Reshaping an antibody interface on ribosomal protein eL8

An arginine on a helix of large ribosomal subunit protein eL8 marks this binding site. In the starting antibody Fv, it forms a salt bridge with a heavy-chain glutamate and a hydrogen bond with a tyrosine. Around it lie target loops and several acidic side chains.

Target sequence: MSLIDFEVPKDVAEQTYNALEAITSAGNVRKGTNEATKAIERGLAKLVVIAEDVSPIEVVMHMPVLCNEKKVPVISVPSRQELGAAVGLEVSTAAIAVVDEGKGKKQIEDIVKKIKELSK

Starting Fv: VH: EVKLEESGGGLVQPGGSMKLSCVASGFDFSKFYMNWVRQSPEKGLDWVAEIYGDELPGVTHYAESVKGRFTISRDDSKNSVYLQMNNLRPEDTGIYYCTPLGFSFAYWGQGTLVTVSA VL: DVVMTQTPLSLPVSLGDQASISCRSSQSLLISSGDSLLHWFLQKPGQSPKLLIYKASNRASGVPERFSGSGSGTDFTLKISRVEAEDLGVYFCSQVLQAPPTFGGGTKLEIK

Co-folded model of the target and the binder:
């Protein structure tokens, strides 16, 4: 059972990491599974990113379901280490939620468009 | 000042058990995942286990060579990480370090020696 | 697992010499930011490892300017411009990109 309903191409994953790096200094990104879940529940999340290499995967399996219920775009990336680095952490993270795109609004919009294309 | 102090090592026979402890200070301990890494002349530096911080409580990973025999745990109220080692083998012999291995920093304690010998 | 290969295994020097140590990884350590997640450590005799260089080229706090790191992707070099007695010991490279973190076999810097 996959974490999300479509495969994420390498170039889209790379674009996602790059977009997160661009918004981390000026935007608002909630980091970690608990903080991301809260942002989804509160209607604050504009994009959710989940790492595919979390073990056991069950610790993040609730998030795609919750995103679908709240109509929040969700995408996966291959590496929790790279996700943590992209959002300025010293360690890996399993999930993040973008709350405020800052100066990265165009990049986030592009990713959301690709999610819609991939989910068809 | 980051400080890490490992303890609990010693001499043990094959098949025995031992519990290592590490007390940390000088950084926001609960936010960082912690590792045990061991060092021997034959294998050099060899990662053993990790335990995640407070955003994913209870999440752990182990080297294949120790899976099922070793258990990492932490107590954030004591700034401590532990390694329970069961069914010890001679190849488990080495100096054991606790370390927060981050992307832009890494700190090591002085280590505690574990010798597994008949 | 990512294999880290260091050369040379032993590097005899005279004090004041320049020293150069190589580290090669079996897979790229480059991430999308342009950083490479490769660290260098020094372990002095009887001591634990200490961080010298993080992300291939960044000196850790308190590390003298005579230490420099370079390289990207799979090939990395640590240079010491003028070796001092306090620099003697074993140098390790390590990657922190892929679980599990892995380490080079070490390079012993010693007086010839």
């Amino acid at each position: 059972m996959s974490l999300i309903d479509f495969e994420v191409p390498k170039d889209v994953a790379e674009q996602t990491y790059n977009a997160l790096e661009a918004i981390t200094s000026a935007g608002n990104v909630r980091k970690g599974t608990n903080e991301a879940t809260k942002a989804i529940e509160r209607g604050l999340a504009k994009l959710v990113v989940i790492a595919e290499d979390v073990s056991p995967i069950e610790v993040v399996m609730h998030m795609p379901v919750l995103c679908n219920e709240k109509k929040v775009p969700v995408i996966s990336v291959p590496s929790r280490q790279e996700l943590g680095a992209a959002v300025g952490l010293e360690v890996s993270t399993a999930a993040i939620a973008v709350v405020d795109e800052g100066k990265g609004k165009k990049q986030i919009e592009d990713i959301v468009k690709k999610i819609k294309e991939l989910s068809k | 000042e980051v400080k890490l102090e490992e303890s609990g090592g010693g001499l043990v026979q094959p098949g025995g058990s031992m519990k290592l402890s590490c007390v940390a200070s000088g950084f926001d301990f609960s936010k960082f995942y912690m590792n045990w890494v061991r060092q021997s002349p034959e294998k050099g530096l060899d990662w053993v286990a990790e335990i995640y911080g407070d955003e994913l409580p209870g999440v752990t990973h182990y080297a294949e060579s120790v899976k099922g025999r070793f258990t990492i745990s932490r107590d954030d109220s004591k700034n401590s990480v532990y390694l329970q080692m069961n069914n010890l083998r001679p190849e488990d012999t080495g100096i054991y370090y606790c370390t927060p291995l981050g992307f832009s920093f890494a700190y090591w304690g002085q280590g505690t020696l574990v010798t597994v010998s008949a | 697992d990512v294999v880290m290969t260091q050369t040379p295994l032993s590097l005899p020097v005279s004090l004041g010499d320049q020293a150069s140590i190589s580290c090669r990884s079996s897979q790229s350590l480059l991430i999308s930011s342009g950083d490479s997640l490769l660290h260098w450590f020094l372990q002095k005799p009887g001591q634990s490892p200490k961080l010298l260089i993080y992300k291939a080229s960044n000196r850790a706090s308190g590390v003298p300017e005579r230490f420099s790191g370079s390289g990207s992707g799979t090939d990395f070099t640590l240079k010491i411009s003028r070796v001092e007695a306090e620099d003697l010991g074993v140098y390790f490279c390590s990657q922190v990109l892929q679980a599990p973190p892995t380490f080079g076999g070490g390079t012993k810097l010693e007086i010839k």

All structures here are computed, and each effect comes from comparing modelled interfaces, with nothing measured. Antibody residues carry H: or L: for the heavy or light chain and are numbered sequentially along each chain. Unprefixed residues, such as that arginine, Arg80, belong to the target. Each round is judged against the parent, the best design so far.

Round 1. H:F105L replaces a CDR-H3 phenylalanine that rests against Glu90. Predicted affinity falls sharply, and the starting design remains the parent. The variant cannot be placed reliably on the target. Leucine is still hydrophobic, so the ring's size or flat shape may matter, either against Glu90 or in supporting the loop.

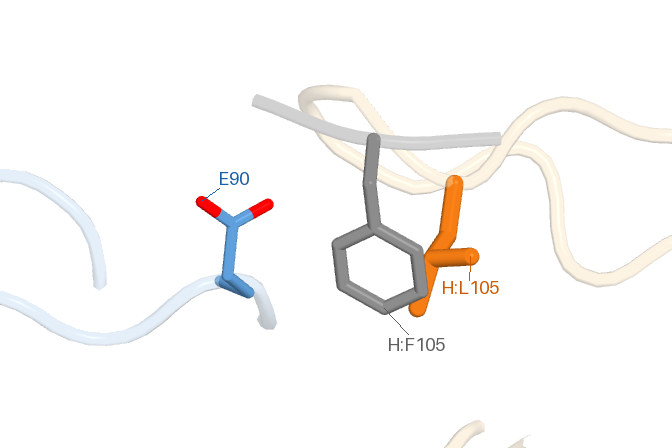
H:F105L beside target Glu90, with the old side chain gray, the new one orange and target residues blue. Only one of the repeated predictions is pictured each time, with dashes for its possible hydrogen bonds; the discussion ignores those that don't recur across predictions.

Round 2. H:E55D/L:S33K changes two loops. H:Glu55 in CDR-H2 lies against Gly32 and Thr93 and hydrogen-bonds to the latter, while the backbone of L:Ser33 in CDR-L1 bonds to Glu21. The pair comes out behind in the prediction and is dropped. Its binding geometry is uncertain. Aspartate keeps the charge but may be too short to reach Thr93, though the lysine could equally be responsible.

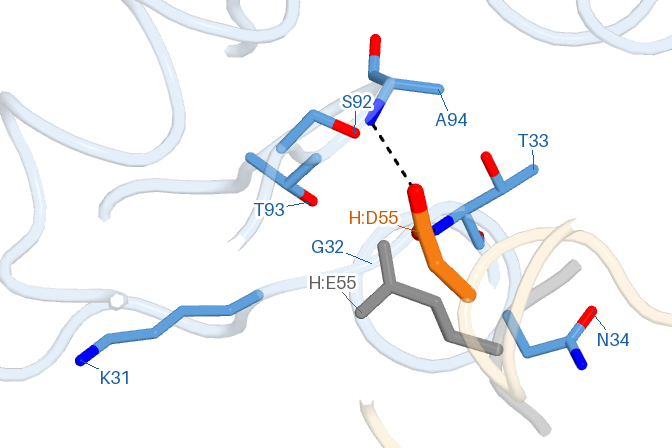
H:E55D near target Gly32, Thr33, Thr93 and Ala94.

Round 3. H:E55N alone alters the same glutamate at Gly32 and Thr93. This variant is predicted to bind much more weakly, so the parent stays. No dependable complex emerges. Asparagine can form hydrogen bonds but is shorter and neutral, which suggests that the position needs glutamate's reach, its charge or both.

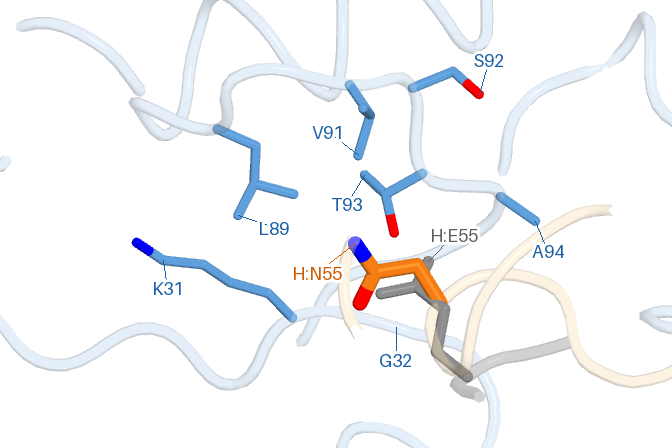
H:E55N with target Gly32, Ser92, Thr93 and Ala94.

Round 4. H:Y52Q/H:L56V/H:G102N/L:A99N spans three loops. In CDR-H2, H:Tyr52 stacks against and bonds to Arg80, and H:Leu56 contacts Thr33, Val59 and Ala94. H:Gly102 in CDR-H3 grazes Glu90, as L:Ala99 in CDR-L3 does Arg80 and Gln81. The set lands far behind in the prediction and is discarded. The model finds no convincing placement. Removing a ring and shortening a hydrophobic side chain could both cost packing, but no single swap can be blamed.

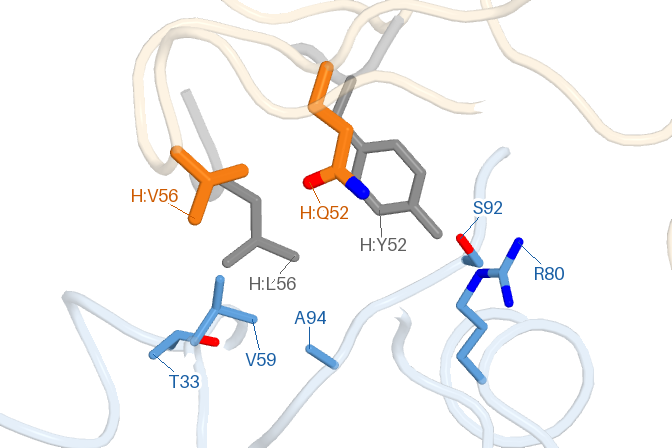
H:L56V and H:Y52Q overlaid on the parent's pose, near target Thr33, Val59, Arg80 and Ala94.

Round 5. L:L97S puts a small polar residue in place of a CDR-L3 leucine that only brushes Gln81. Predicted affinity falls, and the leucine stays. The complex is too uncertain to read, and so marginal a contact does not explain the loss.

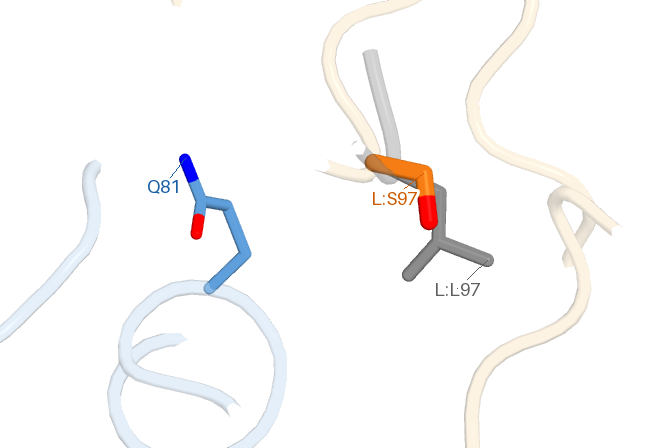
L:L97S next to target Gln81.

Round 6. L:S32K replaces a CDR-L1 serine that hydrogen-bonds to Glu21 and Glu82, using its backbone as well for the latter. The modelled affinity drops steeply, and the swap is rejected. No trustworthy pose results. Lysine looks like a natural partner for these glutamates, but it may be unable to pair with them from this position. Opposite charge nearby does not guarantee a salt bridge.

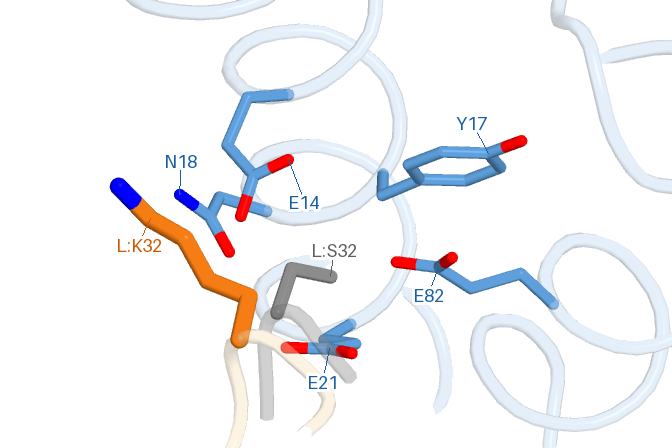
L:S32K overlaid on the parent's pose, among target Glu14, Tyr17, Glu21 and Glu82.

Round 7. H:F103T shrinks a CDR-H3 residue that contacts Gln81, Ala85, Leu89, Glu90 and Val91, and bonds to Glu90 through its backbone. The variant comes out ahead in the prediction and becomes the parent. H:Thr103 keeps only the packing on Gln81. Elsewhere, H:Tyr33 now meets Arg80, while H:Tyr52 gives up packing there to contact Val54 and bond to the Ser55 backbone. H:His61 loses its bond to that backbone, and the backbone of H:Ser104 lets go of Glu90. The smaller residue plausibly lets the heavy chain settle into a better overall fit.

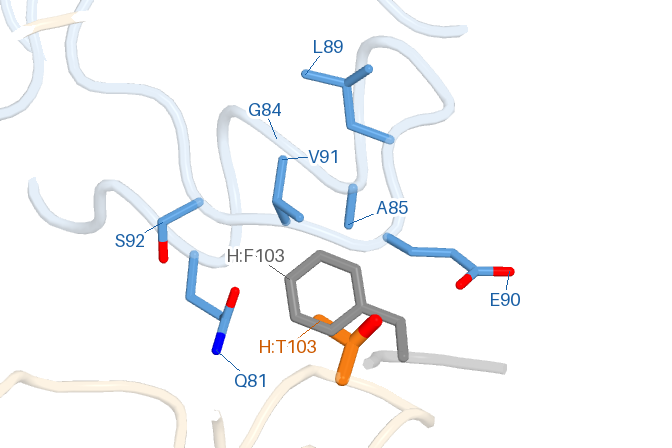
H:F103T with target Gln81, Ala85, Leu89, Glu90 and Val91.

Round 8. H:E55I/L:S32Q revisits two polar positions. In the current parent, H:Glu55 bonds to Thr33 and Thr93 and to the backbone of Thr33 and Ala94. L:Ser32 touches Tyr17 and bonds to Glu21 and Glu82. Binding is predicted to be far weaker, and neither swap is kept. The variant has no well-defined position on the target. Isoleucine's side chain cannot form hydrogen bonds, a likely cost, although the glutamine may contribute too.

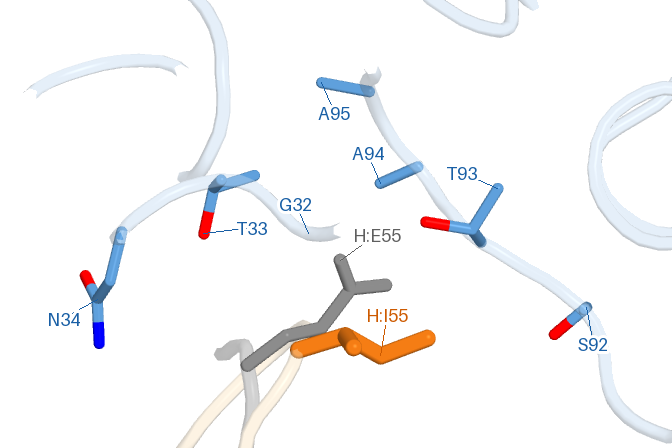
H:E55I among target Gly32, Thr33, Thr93, Ala94 and Ala95.

Round 9. L:S32Y brings an aromatic ring to the serine position beside Tyr17, Glu21 and Glu82. Predicted affinity is essentially unchanged, so the parent is retained. The tyrosine lies against all of these and Ala86, keeping a bond to Glu21 and the backbone bond to Glu82. Meanwhile H:Tyr52 loses Val54 and Ser55, and H:His61 regains its bond to the Ser55 backbone. Gains and losses may cancel. Since tyrosine fits, bulk alone is unlikely to explain the lysine result.

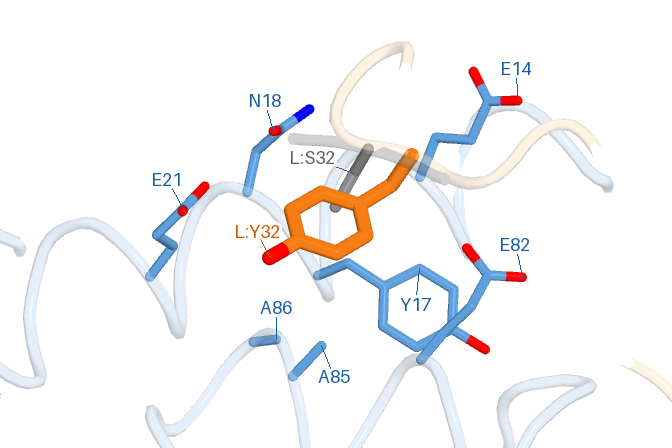
L:S32Y with target Tyr17, Glu21, Glu82 and Ala86.

Round 10. L:I31L exchanges a CDR-L1 isoleucine, which leans on Glu82, for its isomer. The swap comes out behind in the prediction and is set aside. Leucine still contacts Glu82. H:Tyr33 loses Ser92, but H:Asp54, H:Leu56 and H:Phe105 all gain contacts, so the interface offers no clear explanation. A change in the loop's preferred shape is one possibility.

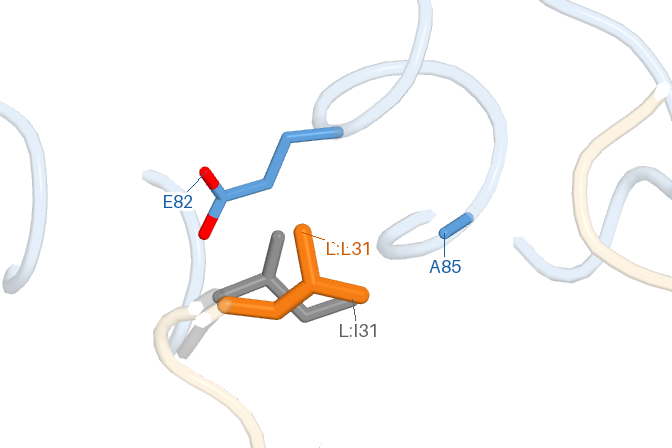
L:I31L beside target Glu82 and Ala85.

Round 11. H:Y33W/L:A99Q enlarges two residues near Arg80. H:Tyr33 in CDR-H1 rests on Arg80 and Ser92, while L:Ala99 lightly touches Asp53 and Arg80. The pair is predicted to bind more tightly and is carried forward. Tryptophan keeps the old contacts and extends to Thr93 and Ala94, and glutamine lies along Arg80 and bonds to it. The bonds from L:Ser32 to Glu21 and from the L:Leu97 backbone to Ser79 disappear. Fuller enclosure of the arginine and broader loop coverage probably help, but the credit cannot be divided.

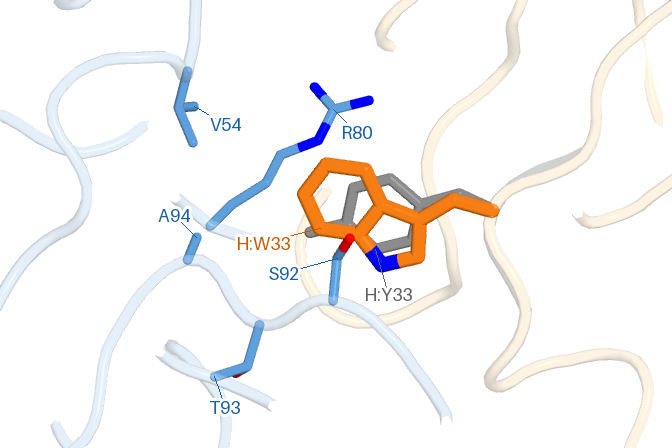
H:Y33W with target Arg80, Ser92, Thr93 and Ala94.

Round 12. H:G102E/L:S32G/L:D35G/L:L97N alters both chains. H:Gly102 skims Gln81 and Glu90, and L:Ser32 touches Tyr17 and bonds to Glu82. L:Asp35 in CDR-L1 has no consistent partner, and L:Leu97 grazes Asp53, Ser79, Gln81 and Glu82. Predicted affinity rises, and all four swaps enter the parent. H:Glu102 contacts Gln81, Val91 and Ser92, bonding to the serine's side chain and backbone. L:Asn97 bonds to Ser79, and H:Thr103 trades packing on Gln81 for hydrogen bonds. L:Gly32 only brushes Lys10 and Glu14, L:Gly35 makes no steady contact, and L:Gln99 loses its bond to Arg80. The new polar network may outweigh the losses, though no swap is tested alone.

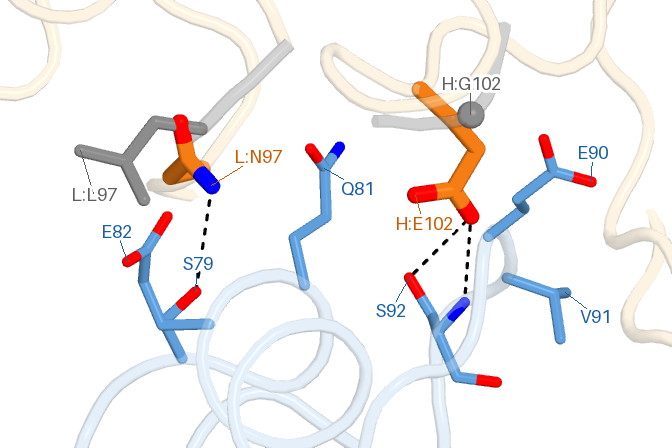
H:G102E and L:L97N near target Ser79, Gln81, Val91 and Ser92.

Round 13. H:V59L/L:Q99S changes two lightly engaged residues. H:Val59 in CDR-H2 is at the fringe of target Ser55, Pro56 and Val59, and L:Gln99 now only skirts Asp53 and Arg80. The prediction puts the pair far behind, leaving the parent in place. No reliable arrangement is found, and the faint original contacts do not account for so large a loss.

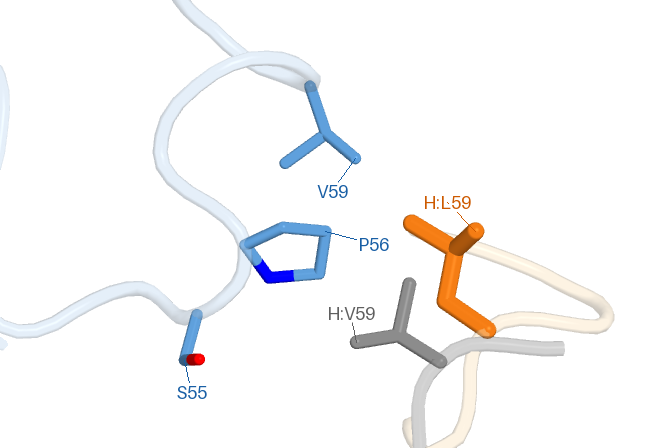
H:V59L facing target Ser55, Pro56 and Val59.

Round 14. L:I31P places proline in CDR-L1, where isoleucine now makes only glancing contact with Lys10, Glu14 and Glu82. The variant is predicted to bind more tightly and takes over as parent. Proline just brushes Glu14, and H:Phe32 loses its contact with Glu90, so contacts do not explain the gain. Proline restricts the backbone and may steady a loop that has just acquired two glycines.

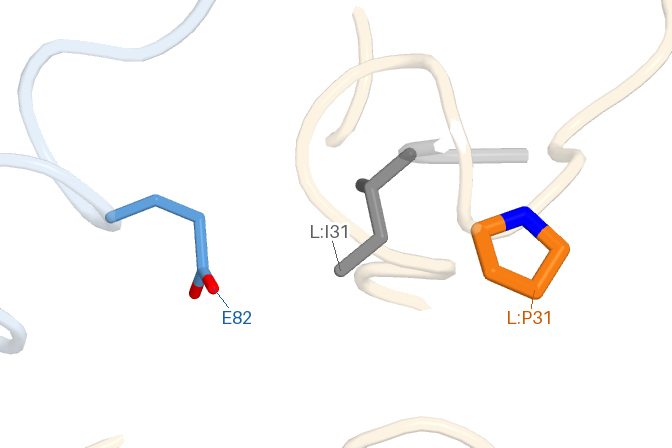
L:I31P near target Glu82.

Round 15. H:K31S/H:E55K removes one lysine and adds another. H:Lys31 in CDR-H1 scarcely reaches Val91, whereas H:Glu55 bonds to Thr33 and Thr93 and to the backbone of Thr33, Ala94 and Ala95. Predicted affinity falls a long way, and the parent stands. The variant's placement is unresolved. Lysine cannot accept hydrogen bonds as a carboxylate does, making it the likelier cause, although the swaps are not separated.

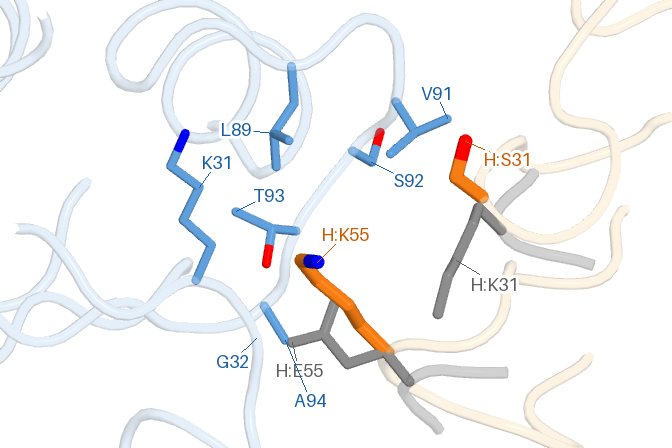
H:E55K and H:K31S overlaid on the parent's pose, with target Gly32, Val91, Thr93 and Ala94.

The best design is the parent from round 14, carrying H:Y33W/H:G102E/H:F103T and L:I31P/L:S32G/L:D35G/L:L97N/L:A99Q. Its interface is modelled with confidence, and it comes out far ahead of the start in the prediction.

Final Fv: VH: EVKLEESGGGLVQPGGSMKLSCVASGFDFSKFWMNWVRQSPEKGLDWVAEIYGDELPGVTHYAESVKGRFTISRDDSKNSVYLQMNNLRPEDTGIYYCTPLETSFAYWGQGTLVTVSA VL: DVVMTQTPLSLPVSLGDQASISCRSSQSLLPGSGGSLLHWFLQKPGQSPKLLIYKASNRASGVPERFSGSGSGTDFTLKISRVEAEDLGVYFCSQVNQQPPTFGGGTKLEIK

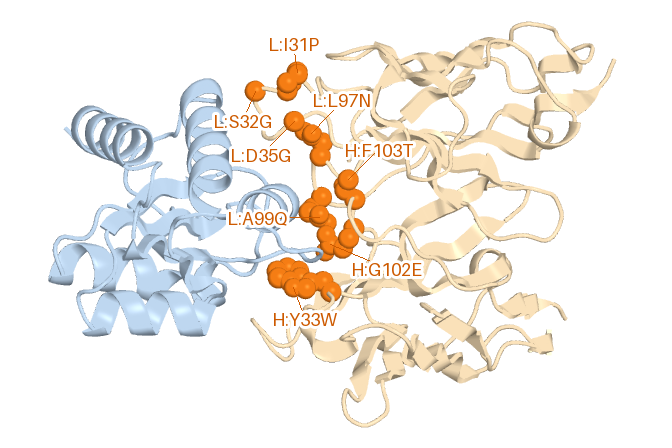
The final complex, with the target pale blue, the binder pale orange and side chains that differ from the start as orange spheres.

The predictions favor an interface carried mainly by the heavy chain. Arg80 suits an acidic partner, H:Glu50, and a broad ring, H:Trp33. The site formed by Thr33 and Thr93 to Ala95 suits the long carboxylate of H:Glu55, with hydrophobic H:Leu56 alongside. H:Tyr52 and H:His61 supply rings and hydrogen bonds at Val54 and Ser55. Gln81 and Ser92 take polar partners, small H:Thr103 and longer H:Glu102. On the light chain, L:Lys55 forms a salt bridge with Glu82, and proline is preferred at L:31.

The predictions argue against replacing H:Glu55, since every variant that does so falls behind, though only asparagine is tested alone. They also disfavor leucine at H:105 or L:31, serine at L:97, lysine at L:32 and keeping the bulky phenylalanine at H:103. On this target, extra contacts alone are a poor guide to predicted affinity.